Client: The target is a jacalin-type lectin domain-containing protein from Sistotremastrum: MSELSGIFEYQPLPPNHSIYARFNIGSLSFEYTGSISSHSGNNIPLSSQYATVYFNNFGELIGQSTFQGTIGTIDRLTVEIKLSSGVLIRALLSSTYFPAAEIGGVGSWRLIQSSGTSIHSQAPED

The starting nanobody, numbered sequentially, is: QVQLVESGGGLVQVGGSLRLSCVVSGSISGAGVMGWYRQAPGKRREMVADITYDGITLYAGSVKGRFTISRDNAKKTSYLQMNNVKPEDTGVYYCRLLTTGSYWGQGTQVTVSS

Computed backbone of the complex, before any changes:
Amino acid sequence: MSELSGIFEYQPLPPNHSIYARFNIGSLSFEYTGSISSHSGNNIPLSSQYATVYFNNFGELIGQSTFQGTIGTIDRLTVEIKLSSGVLIRALLSSTYFPAAEIGGVGSWRLIQSSGTSIHSQAPED
Amino acid sequence: QVQLVESGGGLVQVGGSLRLSCVVSGSISGAGVMGWYRQAPGKRREMVADITYDGITLYAGSVKGRFTISRDNAKKTSYLQMNNVKPEDTGVYYCRLLTTGSYWGQGTQVTVSS
């Protein structure tokens, strides 16, 4: 089990209806953007500078996956997002978040190289 | 056309050493994560090692301290130095380039004999 540190954002209101996370290692960034299709509870947007992704190999941080998660779990101070791949995103909140939000949807990873070469721009899109 | 070509596989005695190479060719920069995976008969393909473009490495626990992954970005090549090999290291070793998706080599056989 490996970990990367990063950020998490929850934007449940129009037009976004999304979650976003970004994790960095050296000059690489792994970004997850998820569209919320299932939602109950709190719809106040938030961000965290203290997110962690848990994974077994970098191949789990590419492509599409569904997500399910809770915003405001564990003493109202934690975000937990589970991806269908088995990847876990957890974020710490700076203040309590109540009532909790339960969310689900579909998202995808993007791999970005910050050294002036974009991996996204070098592969044909489908 | 992107191709990944492994070389360096073969027969090696227990406790011995072997070095695998993987060259990326075609109209792709080779930027991204390069890696080595292996598959023994009847088992699932497992990660052995990954290396980022900057040279940051991850290893499976079973090979940490014995195997070393490295890369030469100018040559679009990754290397797996296998030291102190054990019978459980026997399998087909696959090179991977991870970008917006995965590109795989065809694999090279490593057989550890007692």

Consultant: All structures and changes in binding here are computed, not measured.

Client: The first trial is G32Y/T99W. G32 in CDR1 grazes target I119, and T99 in CDR3 rests against it. Should this be considered a gain-of-binding variant?

Consultant: Yes, it is predicted to gain binding and becomes the working design. The pose shifts, Y32 makes no lasting contact, and W99 only brushes target I62 and L111, so the contacts don't explain the gain.

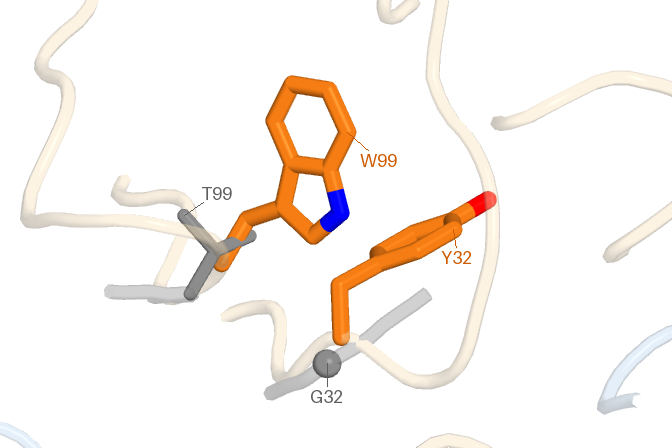
G32Y/T99W, with no target residue near enough to draw; close-ups show old side chains gray, new ones orange and target residues blue. Dashes in these pictures mark polar contacts in a single prediction; the text goes by what most predictions agree on, which may be fewer bonds.

Client: In D54Y/I56F/L58R/L98F, CDR2's D54 hydrogen-bonds to target S27, I56 touches target I25, and L58 meets target S2, F55 and F58. CDR3's L98 starts out against target F58, G59 and I62. How does this variant bind?

Consultant: Far more weakly than the working design, by prediction, with no reliable pose. Losing hydrogen bonds, adding bulk and putting a charge beside aromatic rings could all contribute.

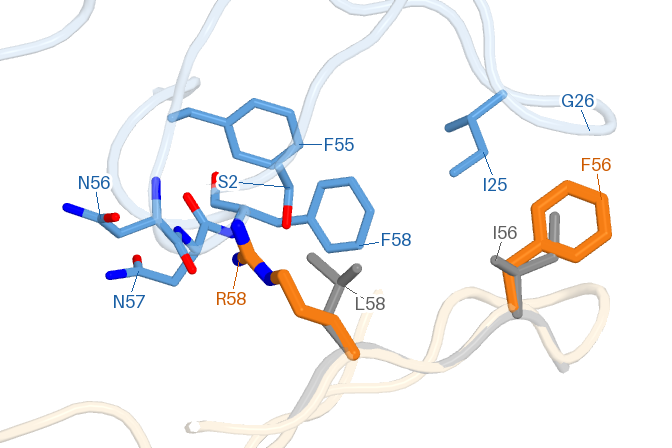
I56F and L58R, overlaid near target I25, F55 and F58.

Client: A31D/D54L changes A31, which lies against target L28, and D54, the partner of target S27. Where does it land?

Consultant: Far below the working design in the predictions, without a dependable pose. The polarity seems mismatched twice: aspartate faces a greasy leucine, while the new leucine's side chain cannot hydrogen-bond to serine.

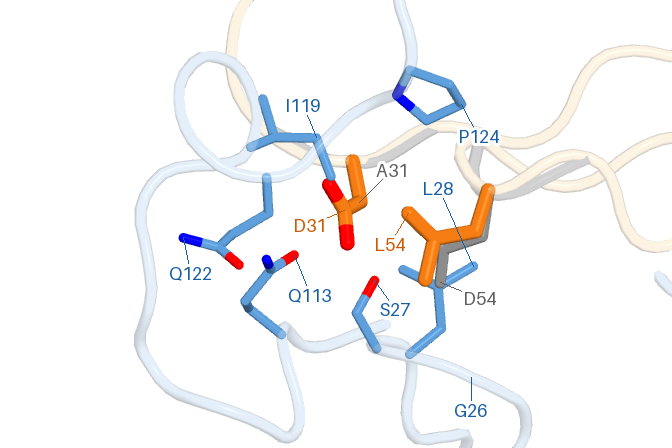
A31D and D54L, overlaid near target S27 and L28.

Client: Y53 skims target H120 and P124, and L58 spans target S2, F55 and F58. Does Y53I/L58V leave affinity intact?

Consultant: No, predicted affinity drops. In a shifted pose, I53 brushes target S27 and L28, and A31 gains target Q113. V58 keeps only target F58, suggesting valine is too short to reach both rings.

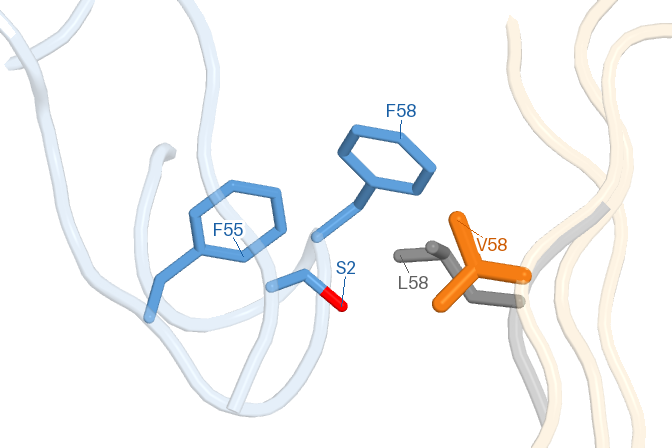
L58V with target S2, F55 and F58.

Client: G30 lightly touches target I119, D54 bonds to target S27, and L58 covers target F55 and F58. Is G30H/D54Y/L58Y a gain-of-binding variant?

Consultant: No, it is expected to lose a great deal, and its placement is uncertain. Three larger side chains may crowd the interface, and the aspartate's bonds are again at stake.

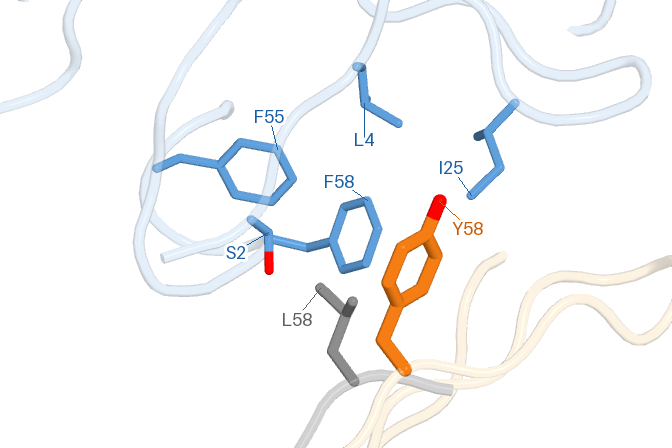
L58Y near target I25, F55 and F58.

Client: D50 lies against target F58 and hydrogen-bonds to its backbone, and L58 touches the same residue. How does D50A/L58P bind?

Consultant: Much more weakly in the model, with no trustworthy pose. Alanine cannot supply that bond, and proline may distort the binder's strand.

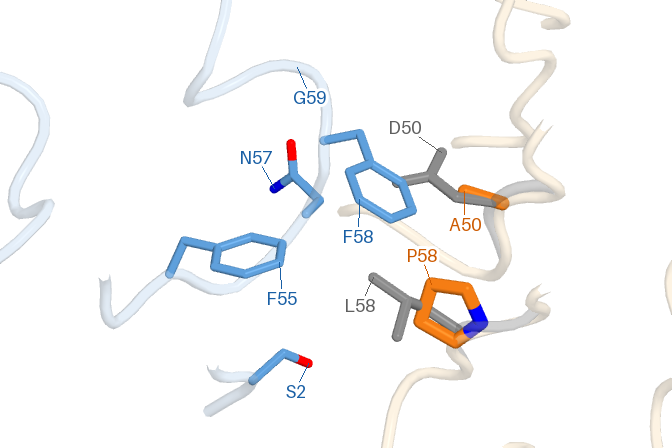
D50A and L58P, overlaid near target F55, N57 and F58.

Client: In Y32G/V33I/T100N/Y103L, V33 sits on target F58, while Y32, T100 and Y103 have no stable contacts. Where does it land?

Consultant: Above the working design in predicted binding, so all four mutations carry forward, restoring G32. The pose shifts, and I33 reaches target L28, F30 and F58. N100 lies against target L111 and bonds to its backbone, and W99 gains target A123 and P124. G32 and L103 make no lasting contact. Fuller hydrophobic packing and the new bond probably help, though neither is isolated.

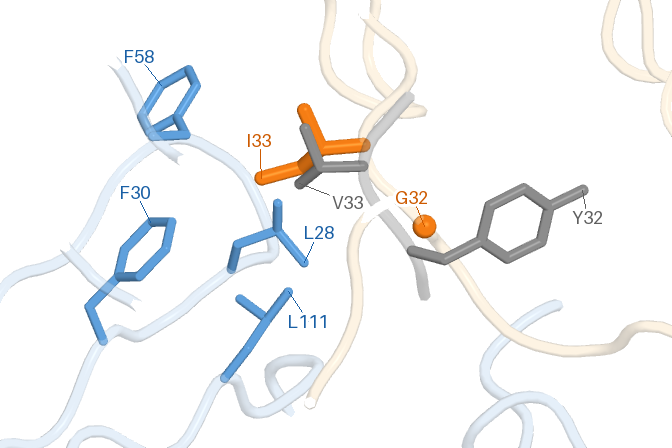
Y32G and V33I with target L28, F30, F58 and L111.

Client: I28 rests on target P124, S29 grazes target Q122 and A123, and L98 contacts target F58 and I62. Does I28F/S29L/L98H leave affinity intact?

Consultant: No, computed affinity falls. I33 gains target L111, but F28 finds no steady partner, L29 only skims target S121 and Q122, and H98 keeps just target I62. Histidine may be too polar for that patch.

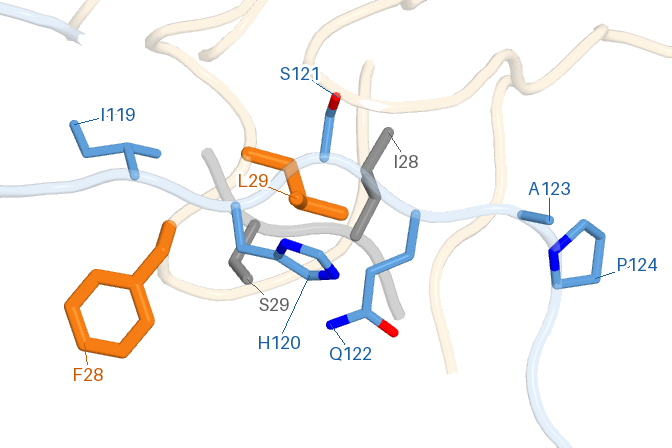
I28F and S29L near target S121, Q122, A123 and P124.

Client: D50 and D54 bond to target F58 and S27, and T52 nestles against target L28 and F58. Is D50A/T52A/D54Y a gain-of-binding variant?

Consultant: No, the predicted loss is large, and no convincing pose emerges. It probably strips too much bonding and packing from CDR2.

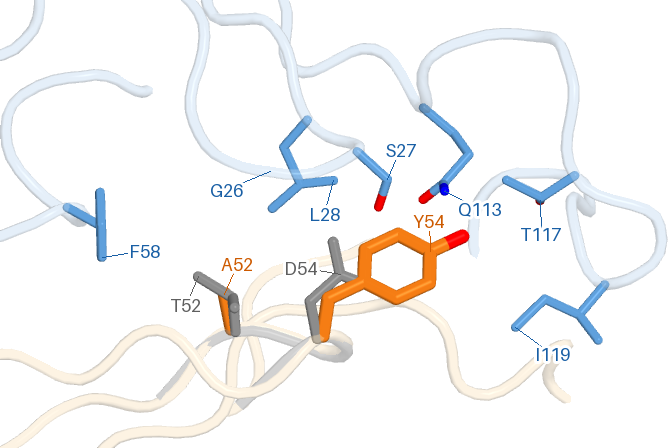
T52A and D54Y, overlaid near target S27, L28 and F58.

Client: G30 brushes target Q122, and I33 fits against target L28, F30 and F58. How does G30V/I33N bind?

Consultant: Far more weakly, the model predicts, with no settled pose. An amide likely suits that oily cluster poorly, though valine could also strain a loop built around glycine.

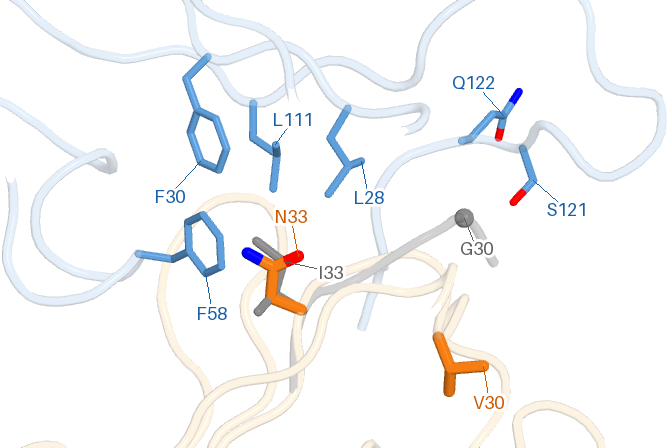
G30V and I33N, overlaid near target L28, F30, F58 and Q122.

Client: I33V/D50G alters I33, on that same cluster, and D50, bonded to the target F58 backbone. Where does it land?

Consultant: Far below the working design, as computed. T52 gains target I25, but V33 retains only target F58, which G50 hardly touches. Both shortened side chains presumably loosen the grip around that phenylalanine.

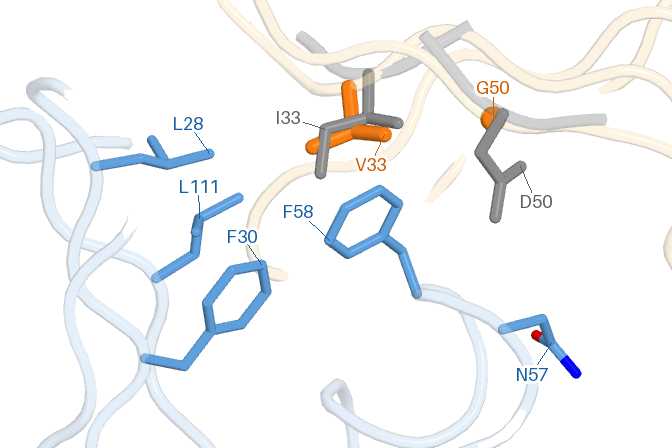
I33V and D50G with target L28, F30 and F58.

Client: L98 contacts target F58 and I62, and G101 grazes target I62. Does L98I/G101N leave affinity intact?

Consultant: Predicted affinity actually increases, and this becomes the working design. I98 adds target G59 to leucine's contacts, while N101 still only grazes target I62. Packing is lost between W99 and target A123, and between N100 and target L111. Isoleucine's branching may fit better, but the contacts explain little.

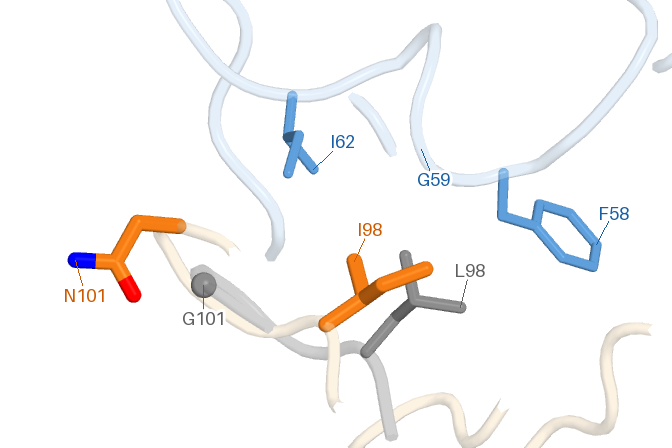
L98I and G101N with target F58, G59 and I62.

Client: D50 bonds to the target F58 backbone, and D54 to target S27's backbone and side chain. Is D50N/D54T a gain-of-binding variant?

Consultant: No, predicted binding falls sharply, even though K76 gains a salt bridge to target D126 and W99 regains target A123. N50 preserves its contacts while T54 has none that last. That points toward position 54, although losing the charge at 50 may matter too.

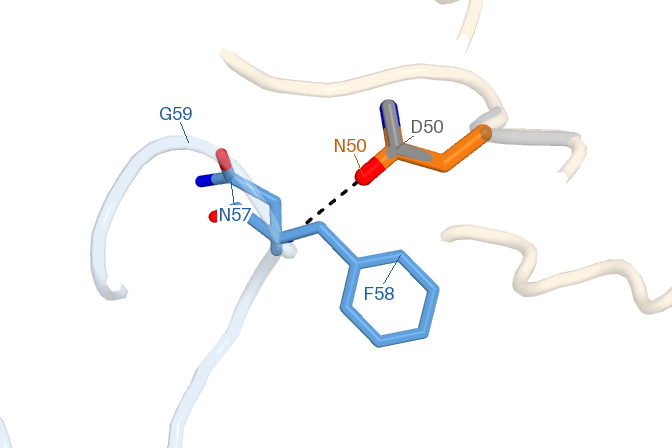
D50N, overlaid near target N57, F58 and G59.

Client: R96 skims target N57, G59 and I62, I98 lies on target F58, G59 and I62, and N101 brushes target I62. How does R96L/I98Q/N101D bind?

Consultant: More weakly than the working design, by prediction. L96 loses touch, Q98 keeps only target I62, and D101 still brushes it. Y37 also loses its packing on target N57, and L58 on target S2. As with histidine, a polar residue at 98 seems a poor match.

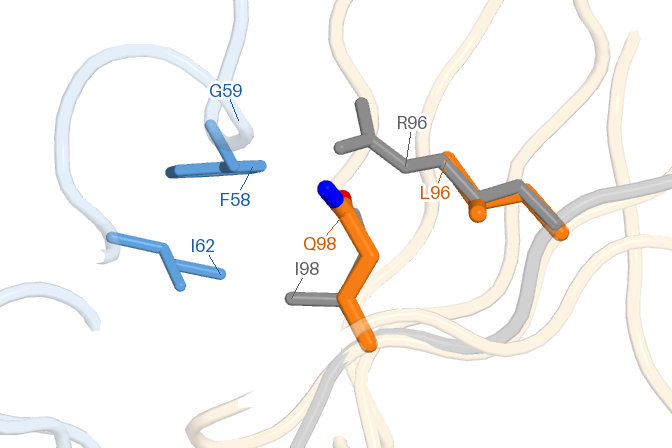
R96L and I98Q, overlaid near target F58, G59 and I62.

Client: In I28N/S29L/W99T, I28 and S29 lack steady contacts, and W99 grazes target I62 and L111. Where does it land?

Consultant: Above the working design in the predictions, and it takes over. The pose shifts, and the restored T99 lies against target I119 and H120 and bonds to target S121's backbone and side chain. N100 gains packing on target R110 and L111, and V2 on target Q122, while Y37 loses packing on target N57. N28 brushes target A123 and E125, and L29 stays free. Threonine may let CDR3 settle closer in this setting, although it isn't tested alone.

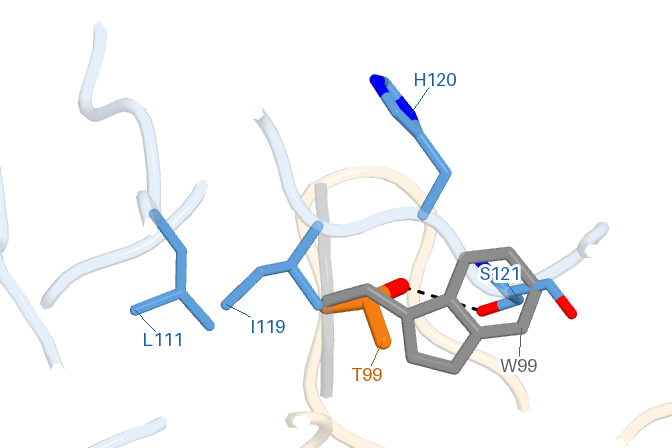
W99T, overlaid near target I119, H120 and S121.

Client: D54 bonds to target S27, I56 touches target I25, and L97 skims target S121. N100 contacts target R110, L111, I119 and H120, bonding to the L111 and I119 backbones. Does D54S/I56P/L97V/N100F leave affinity intact?

Consultant: No, modelled affinity drops steeply and the pose moves. S54 keeps the bond to target S27's side chain but not its backbone, P56 still touches target I25, and V97 loses contact. F100 retains only target H120, and T99 and V2 lose contacts too. Gains by Y37 and R96 at target N57, and I98 at target F58, don't compensate. The missing backbone bonds are a likely cause.

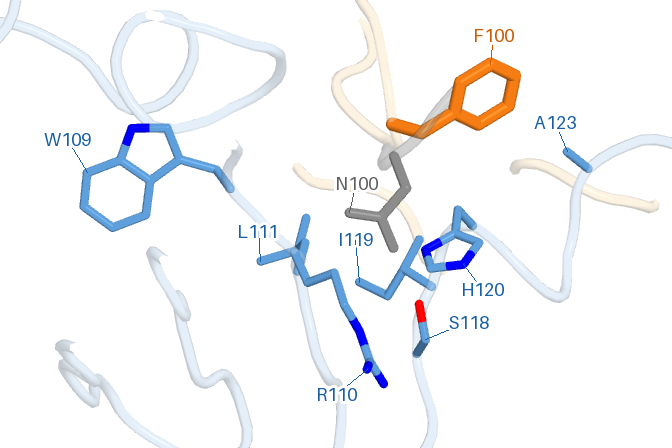
N100F near target R110, L111, I119 and H120.

Client: Which design is best overall?

Consultant: The one carrying I28N/S29L/V33I/L98I/T100N/G101N/Y103L, predicted to bind far better than the start, with a confidently modelled interface: QVQLVESGGGLVQVGGSLRLSCVVSGSNLGAGIMGWYRQAPGKRREMVADITYDGITLYAGSVKGRFTISRDNAKKTSYLQMNNVKPEDTGVYYCRLITNNSLWGQGTQVTVSS

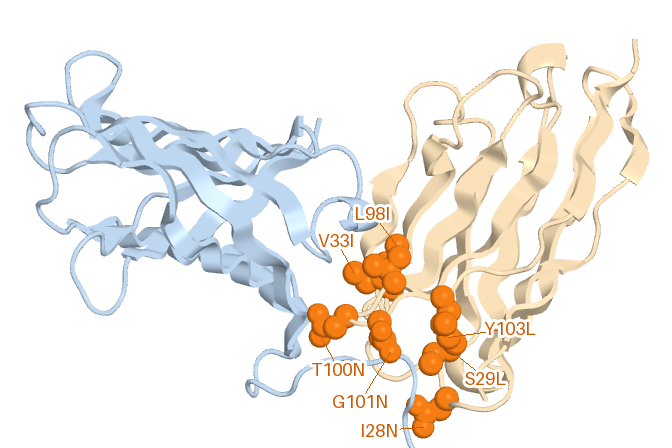
The final complex, with the target pale blue, the binder pale orange and side chains that differ from the start as orange spheres.

Client: What does this target want from a binder?

Consultant: The predictions favor hydrophobic side chains on and around target F58: isoleucine at binder position 33 for target L28, F30 and L111, leucine at 58 for target F55, and isoleucine at 98 for target G59 and I62. Binder T52 and I56 add packing, and Y37 and M47 meet target N57.

They also favor compact hydrogen-bonding residues: binder D50 for the target F58 backbone, D54 for target S27, T99 for target S121, and N100 for the target L111 and I119 backbones.

Replacing binder D50, D54 or L58 always accompanies weaker predicted binding, as do polar residues at 33 or 98 and phenylalanine at 100, so these look best avoided. Every trial combines mutations, which leaves each preference an inference.